# Questions for a Helical Binder of Pyridoxamine 5'-Phosphate Oxidase

The target is pyridoxamine 5'-phosphate oxidase from Aquificota.

Target sequence: MLPKELFDLMRELSIFPAVLATVDAGGDMHQTFITWLYPIEQNLIRMALSSNSKSAQNMIQTQKASLFFFAPNTAIACYGSVRLVKERIESVKFPVNVFEMEVQKVENCLFPGGTVLGVVPFMHTGNLQKAAELDSLVLEALKG

Starting binder sequence: ETQSDLAKKIKRKLRRIARFYLRQARKIRLNPGTARIIVFSVATNFFQLVQIFAASHGATPETEAAMFKYAARVVKRFRRSLQRLVKKNSQ

The structures and the outcomes below are all computed, not measured: each verdict on binding rests on how well the interface scores in a predicted structure.

## 1. Gln24Asn/Ile38His

What's the verdict on Gln24Asn/Ile38His, two changes made together in the starting design? Unfavourable, with much weaker predicted binding, so the starting design remains the baseline. Binder Gln24, on helix 1, hydrogen-bonds through its side chain to the target's Glu5 and Asn73, forms a backbone hydrogen bond to Asn73, and rests against Pro72. Asn24 keeps only the Pro72 contact, perhaps because its side chain is shorter. On helix 2, His38 still touches the target's Leu117, as Ile38 does, and adds a hydrogen bond to that residue's backbone. Binder Ile17 also loses Leu9 and Leu13. The trial can't say how much of the loss belongs to each change.

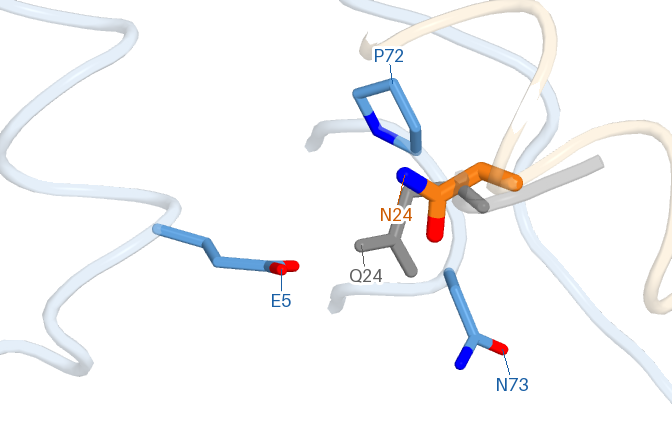
Close-up of Gln24Asn with target residues Glu5, Pro72 and Asn73; the old side chain is gray, the new one orange and the target's residues blue. Here and below, any dashes link polar atoms that lie close in one sampled model; the discussion ignores those that don't recur across predictions.

## 2. Lys13Ser/Ile38Phe/Ala55Met

Does Lys13Ser/Ile38Phe/Ala55Met confer improved recognition of the target? No, recognition is predicted to be far worse, and the baseline stays. In the baseline, binder Lys13 on helix 1 forms a salt bridge with the target's Glu12 and a hydrogen bond to its backbone. On helix 2, Ile38 covers Leu117, while the small Ala55 sits against Ala132 and Glu133. With all three changed, the model no longer places these residues on the target with any confidence, so there are no new contacts to read. Serine does remove a positive charge that faced Glu12, which may contribute, but the three changes cannot be separated.

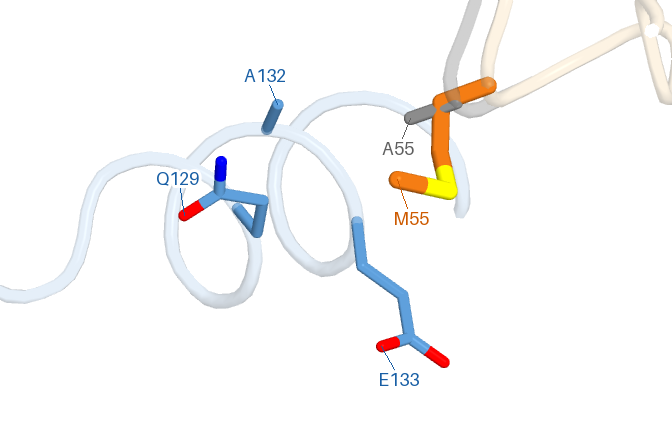
Close-up of Ala55Met with target residues Gln129, Ala132 and Glu133.

## 3. Arg16Tyr/Thr44Trp/Ile52Ser

If Arg16Tyr/Thr44Trp/Ile52Ser were made, would you call the result a stronger or weaker binder? Weaker, by prediction, and the baseline is kept. Tyr16 gives up Arg16's salt bridge with the target's Glu12, but touches Asp8, Leu9 and Glu12 and hydrogen-bonds to the backbone of Glu5. Trp44 extends Thr44's contact with Pro121 to Phe122 and Met123. At position 52 on helix 2, isoleucine touches Ser14, Ile15, Ala132, Asp135 and Ser136; Ser52 retains only a hydrogen bond to Ser14. Losing that greasy side chain may outweigh the gains elsewhere, though the trial doesn't isolate it.

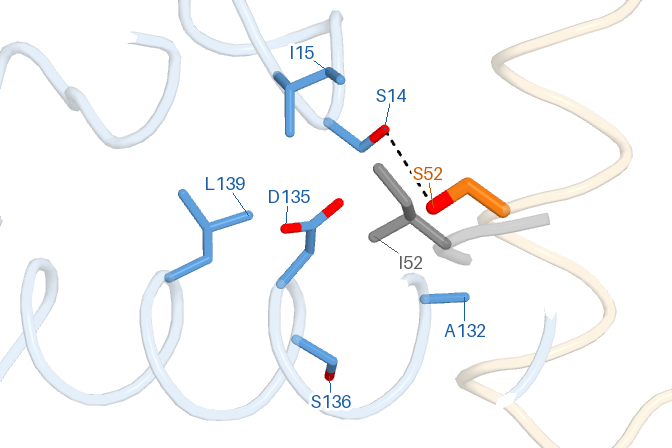
Close-up of Ile52Ser with target residues Ser14, Ile15, Ala132, Asp135, Ser136 and Leu139.

## 4. Lys13His

Would the Lys13His variant be preferred over the baseline for engaging the target? No, the baseline is predicted to bind better, and it stays in place. This change stands alone, so the result belongs to position 13. Lys13 holds the target's Glu12 by a salt bridge, by a hydrogen bond to its backbone and by direct contact. His13 keeps one hydrogen bond to Glu12 and nothing more. Histidine is mostly uncharged at neutral pH, so the likely cost is the loss of a dependable positive charge opposite an acidic residue.

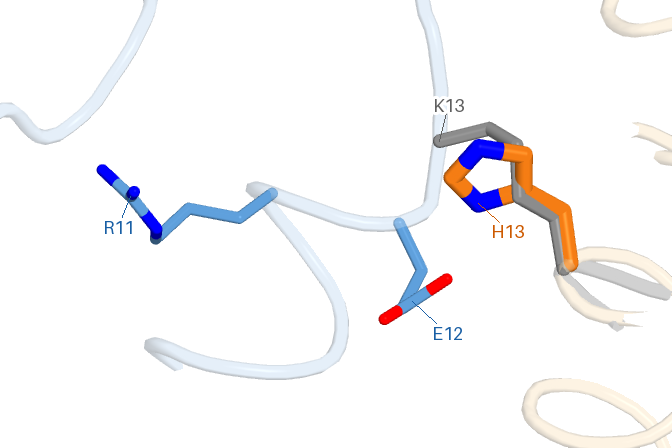
Close-up of Lys13His with target residues Arg11 and Glu12.

## 5. Tyr21Phe

Is the Tyr21Phe variant a stronger or weaker binder than the baseline? Stronger, according to the prediction, and it becomes the new baseline. Binder Tyr21, on helix 1, touches the target's Pro72 and Gly118 and hydrogen-bonds to the backbone of Val119. Phe21 has no hydroxyl, so that hydrogen bond goes; the ring now rests against Pro72 and Val119. Binder Ile17 and Asn45 each lose a contact as well. The contact list therefore doesn't account for the gain by itself, though a less polar ring may simply be more at ease beside proline and valine.

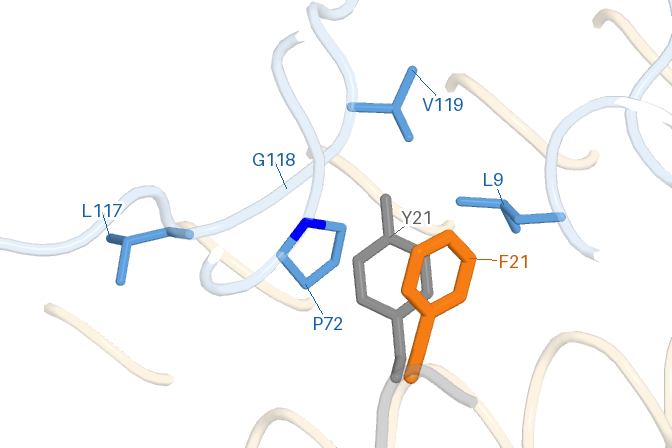
Close-up of Tyr21Phe with target residues Leu9, Pro72, Leu117, Gly118 and Val119.

## 6. Thr44Gln

Does the Thr44Gln variant bind the target more tightly than the baseline does? No, less tightly, the model predicts, and the Phe21 design remains the baseline. Thr44, on helix 2, sits against the target's Pro121. Gln44 trades that for a hydrogen bond to the backbone of Phe122. Meanwhile binder Phe21 loses Val119, Phe40 loses Pro121, and Ser41 loses its hydrogen bond to the backbone of Val119. The longer, more polar side chain may disturb its neighbours more than its new bond repays.

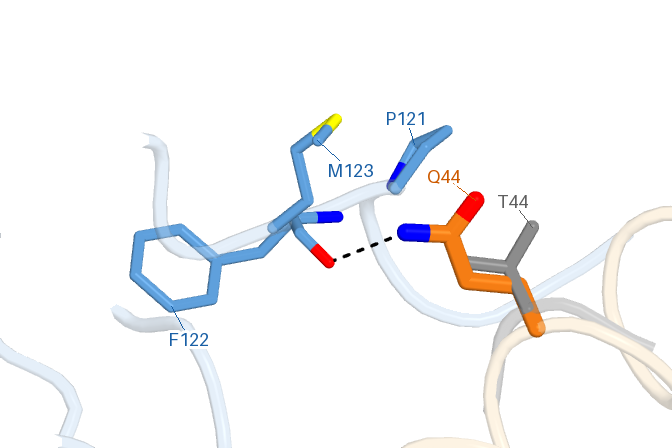
Close-up of Thr44Gln with target residues Pro121, Phe122 and Met123.

## 7. Gln24Arg

What's the verdict on Gln24Arg? Unfavourable, with much weaker binding predicted, so the baseline doesn't move. On paper Arg24 looks generous: it forms a salt bridge with the target's Glu5, hydrogen-bonds to Thr74 and to the backbones of Pro72 and Asn73, and still touches Pro72. But residue 24's own backbone hydrogen bond to Asn73 is gone, and binder Phe20 loses both Glu5 and Pro72. A larger side chain may be crowding Phe20 out. The count of new polar contacts, at any rate, doesn't predict the result.

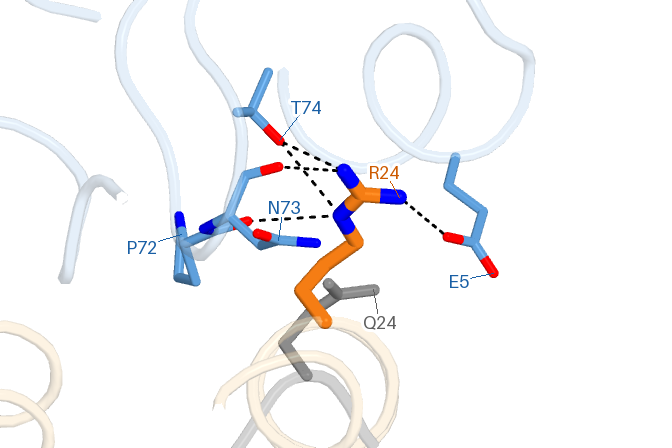
Close-up of Gln24Arg with target residues Glu5, Pro72, Asn73 and Thr74.

## 8. Thr44Asn/Leu49Phe

Does Thr44Asn/Leu49Phe confer improved recognition of the target? No, recognition is predicted to worsen greatly, and the baseline holds. Asn44 keeps Thr44's contact with the target's Pro121 and adds a hydrogen bond to the backbone of Phe122. Position 49, also on helix 2, fares differently: Leu49 sits against Leu13, whereas Phe49 leaves it and only grazes Glu12 and Ser14. Phenylalanine may be too bulky for this spot. Lys13 also loses its hydrogen bond to the backbone of Glu12, and the two changes remain entangled.

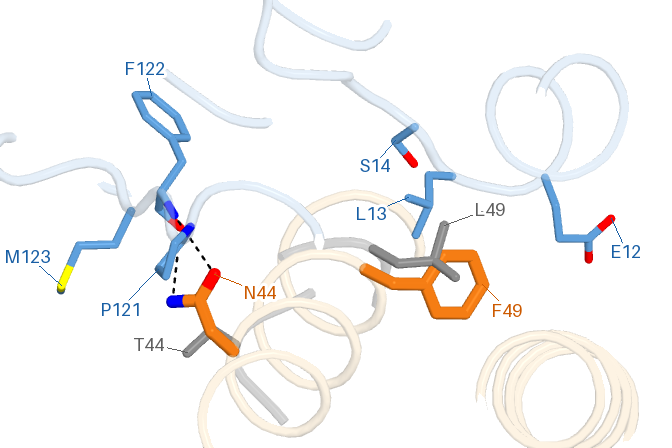
Close-up of Thr44Asn/Leu49Phe with target residues Glu12, Leu13, Ser14, Pro121, Phe122 and Met123.

## 9. Phe20Trp/Ile28Val

If Phe20Trp/Ile28Val were made, would you call the result a stronger or weaker binder? Weaker, on the model's reckoning, and the baseline is unchanged. Trp20, on helix 1, keeps all of Phe20's contacts with the target's Glu5, Leu9 and Pro72 and adds a hydrogen bond to the backbone of Glu5. Ile28, in the loop between the helices, rests on Thr115; the smaller Val28 makes only faint contact with Thr115 and Asn73. Binder Arg23 also loses its salt bridge with Glu5. Either change, or both, could be responsible.

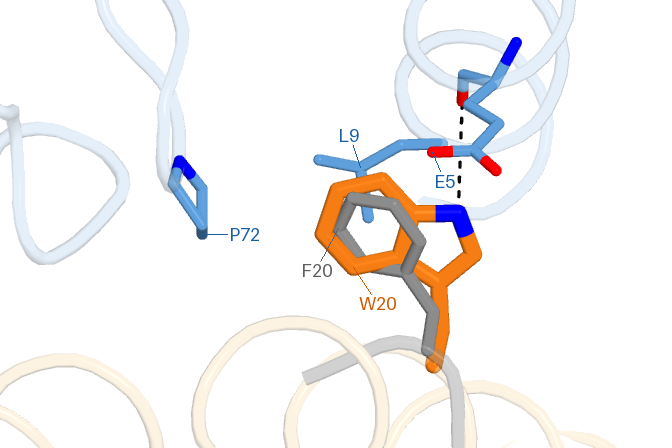
Close-up of Phe20Trp with target residues Glu5, Leu9 and Pro72.

## 10. Gln24Glu

Would the Gln24Glu variant be preferred over the baseline for engaging the target? No; neither is predicted to bind better, and the baseline is retained. Glu24 still touches the target's Pro72 and keeps both the side-chain and the backbone hydrogen bonds to Asn73. It loses the hydrogen bond to Glu5, and Arg23's salt bridge with Glu5 disappears too. A negative charge near an acidic residue should be unwelcome, but the preserved hold on Asn73 may make up for it.

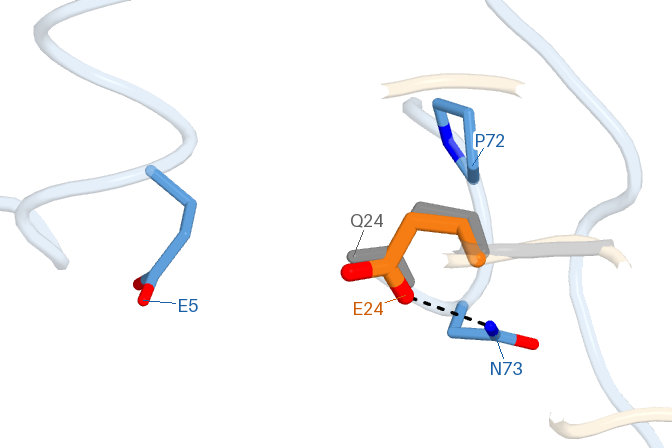
Close-up of Gln24Glu with target residues Glu5, Pro72 and Asn73.

## 11. Thr34Met/Asn45Gln/Leu49Val

Is the Thr34Met/Asn45Gln/Leu49Val variant a stronger or weaker binder than the baseline? Stronger, by prediction, and all three changes, on helix 2, pass into the new baseline. Met34 touches the target's Leu117, as Thr34 does. Asn45 makes only faint contacts, while the longer Gln45 rests firmly against Leu13 and Val119. Val49 keeps Leu49's contact with Leu13. Elsewhere, binder Lys27 gains a salt bridge with Glu5 and Phe47 reaches Met123, while Phe21, Phe40 and Thr44 each lose a contact. Gln45's extra reach may help, but the trial credits only the trio.

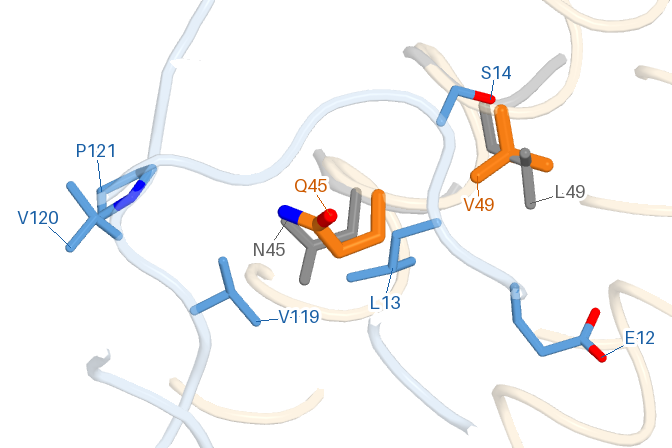
Close-up of Asn45Gln/Leu49Val with target residues Glu12, Leu13, Ser14, Val119, Val120 and Pro121.

## 12. Ile52Lys

Does the Ile52Lys variant bind the target more tightly than the baseline does? No, far less tightly, the prediction says, and the baseline stays. Ile52 touches the target's Ser14, Ile15, Ala132, Asp135 and Ser136. Lys52 keeps Ile15 and Ala132 and gains a salt bridge with Asp135, but loses both serines. Farther away, Gln24 loses its side-chain and backbone hydrogen bonds to Asn73. A charged side chain is probably a poor substitute for a greasy one here, even with an acidic partner in reach.

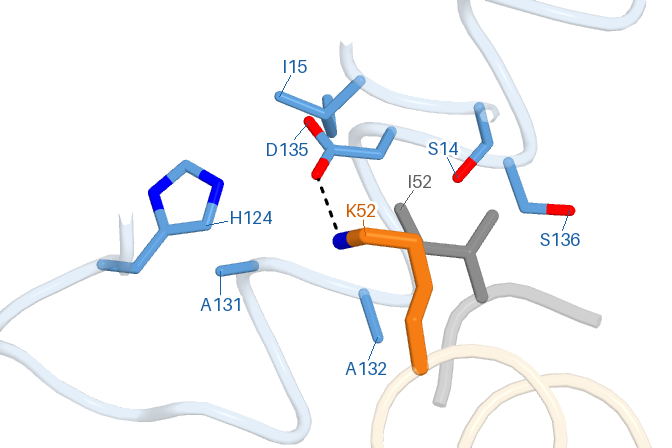
Close-up of Ile52Lys with target residues Ser14, Ile15, His124, Ala131, Ala132, Asp135 and Ser136.

## 13. Phe20Tyr

What's the verdict on Phe20Tyr? Neutral. Predicted binding is about unchanged, and the baseline carries on with Phe20. Tyr20 touches the same three target residues as Phe20: Glu5, Leu9 and Pro72. Its hydroxyl forms no listed hydrogen bond, and binder Lys27 loses its salt bridge with Glu5. The two side chains share an aromatic ring of the same size, which probably explains why so little changes.

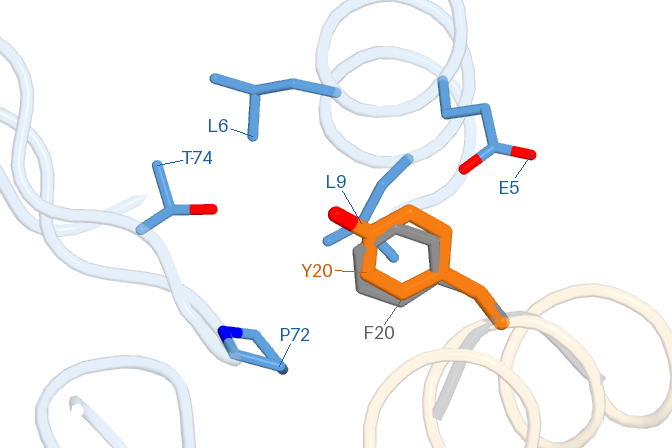
Close-up of Phe20Tyr with target residues Glu5, Leu6, Leu9, Pro72 and Thr74.

## 14. Lys27Phe/Gln45Lys/Ile52Val

Does Lys27Phe/Gln45Lys/Ile52Val confer improved recognition of the target? No, recognition is predicted to be far worse, and the baseline survives. Phe27 swaps Lys27's salt bridge with the target's Glu5 for a faint brush with Asn73. Lys45 keeps Leu13, loses Val119 and hydrogen-bonds to the backbone of Ile15. Val52, one carbon smaller than isoleucine, loses only Ile15. Residue 24's backbone hydrogen bond to Asn73 also goes, as does Phe20's contact with Pro72. Losing the positive charge opposite Glu5 may hurt, but no single change can be blamed.

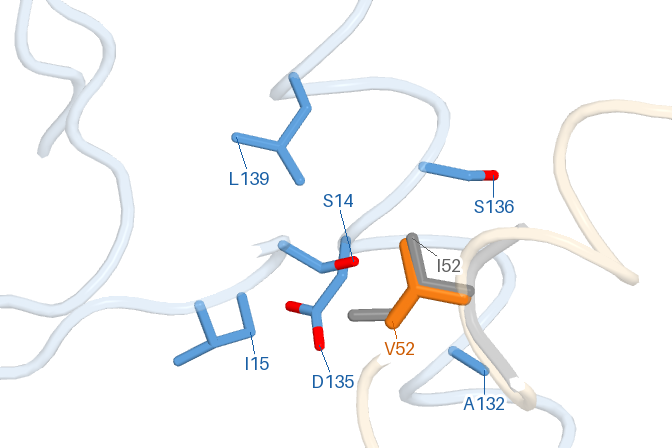
Close-up of Ile52Val with target residues Ser14, Ile15, Ala132, Asp135, Ser136 and Leu139.

## 15. Val49Ser/Ile52Leu

If Val49Ser/Ile52Leu were made, would you call the result a stronger or weaker binder? Much weaker, as predicted, and the baseline remains. Ser49 is left with only a slight touch on the target's Leu13, where Val49 sits firmly. Leu52 keeps Asp135 and Ser136 but loses Ser14, Ile15 and Ala132, even though leucine is as large and as greasy as isoleucine. Shape may therefore matter at position 52 as well as size, but Ser49 changes at the same time, so that stays a guess.

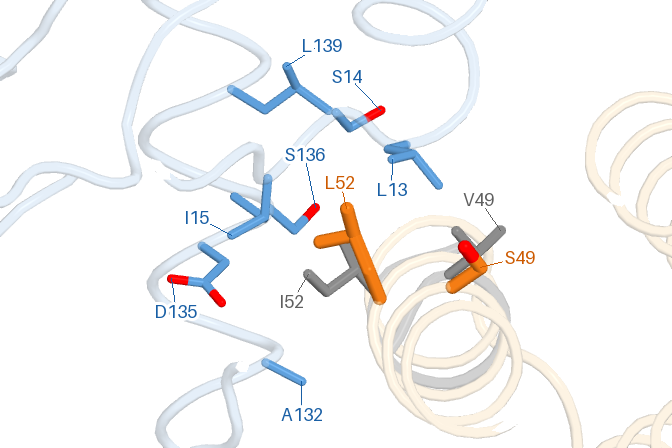
Close-up of Val49Ser/Ile52Leu with target residues Leu13, Ser14, Ile15, Ala132, Asp135, Ser136 and Leu139.

## 16. Ser41Asn/Gln48Asn

Would the Ser41Asn/Gln48Asn variant be preferred over the baseline for engaging the target? Yes, it is predicted to bind better, and both changes, on helix 2, enter the new baseline. Asn41 keeps Ser41's hydrogen bond to the backbone of the target's Val119 and also touches Gly118. Asn48 keeps Gln48's hydrogen bond to the backbone of Phe122 but gives up Ile15. Binder Thr44 gains Met123. Both positions keep a polar side chain and its bond, which may be what counts; the pair shares the credit.

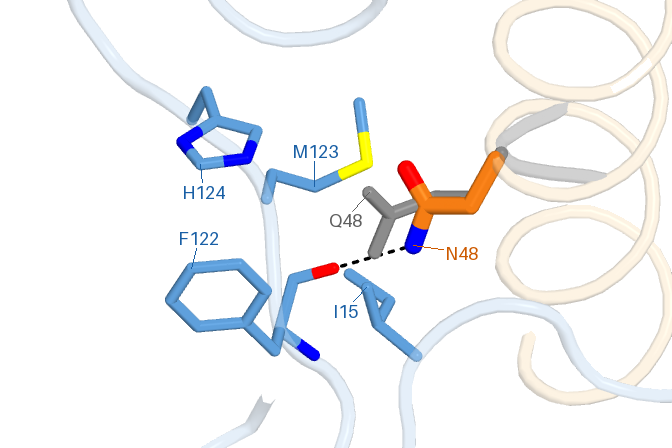
Close-up of Gln48Asn with target residues Ile15, Phe122, Met123 and His124.

## 17. Lys13Arg

Is the Lys13Arg variant a stronger or weaker binder than the baseline? Neither; it is predicted to be about on par, and the baseline keeps Lys13. Arg13 preserves the salt bridge with the target's Glu12 and rests against that residue, but loses the hydrogen bond to its backbone. Since arginine and lysine both carry a full positive charge, the exchange probably leaves the main attraction intact.

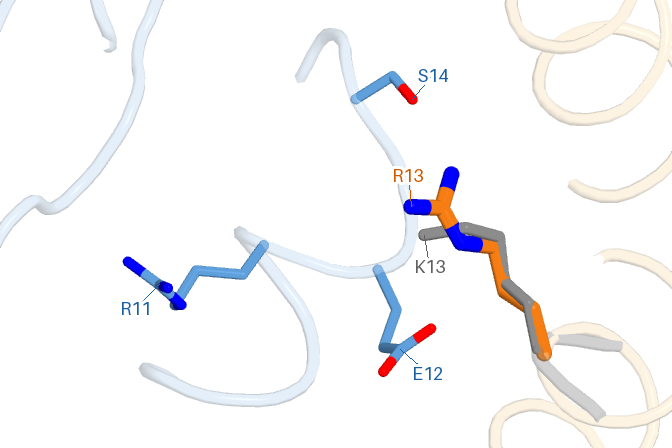
Close-up of Lys13Arg with target residues Arg11, Glu12 and Ser14.

## The best design

The best design is the baseline set by Ser41Asn/Gln48Asn. It differs from the start by Tyr21Phe, Thr34Met, Ser41Asn, Asn45Gln, Gln48Asn and Leu49Val, and is predicted to bind far better.

Final binder sequence: ETQSDLAKKIKRKLRRIARFFLRQARKIRLNPGMARIIVFNVATQFFNVVQIFAASHGATPETEAAMFKYAARVVKRFRRSLQRLVKKNSQ

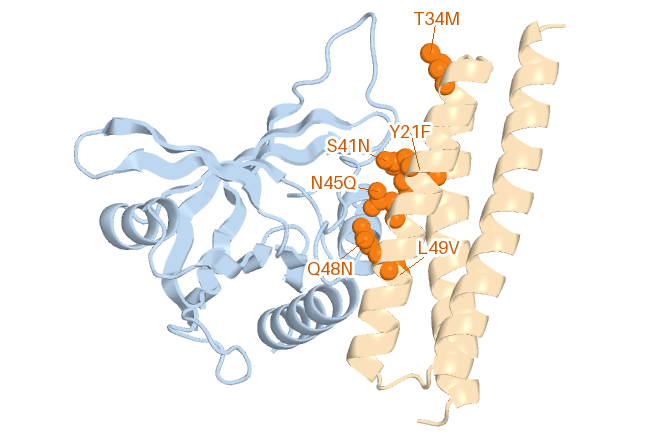
The whole final complex, with the target pale blue, the binder pale orange and the side chains that differ from the start as orange spheres.

## What does this target want from a binder?

On helix 1, the predictions favor a full positive charge at position 13, facing the target's Glu12: lysine and arginine come out level, and histidine is worse. Position 20 wants an aromatic ring against Glu5, Leu9 and Pro72, and phenylalanine and tyrosine serve equally. Position 21 prefers phenylalanine to tyrosine. Position 24 suits glutamine or glutamate, which hold Asn73; arginine is much worse despite its many bonds. Every trial in which residue 24 is seen to lose its backbone hydrogen bond to Asn73 is predicted to be worse, though that is an association and not a proven cause.

On helix 2, position 52 carries much of the contact with Ser14, Ile15, Ala132, Asp135 and Ser136, and isoleucine is the side chain to keep. Lysine alone is much worse there; serine, valine and leucine appear only in losing combinations. Threonine at 44 is safer than glutamine, and tryptophan and asparagine have only losing company. Position 49 seems to want a modest greasy side chain against Leu13, since valine belongs to a winning trio while phenylalanine and serine belong to losing sets. Glutamine at 45, methionine at 34 and asparagine at 41 and 48 also arrive in winning groups, so their separate worth is unknown.

What the predictions advise against is putting charge into the greasy patch around position 52, giving up the positive charge opposite Glu12, and trusting a new hydrogen bond or salt bridge to pay for contacts lost nearby.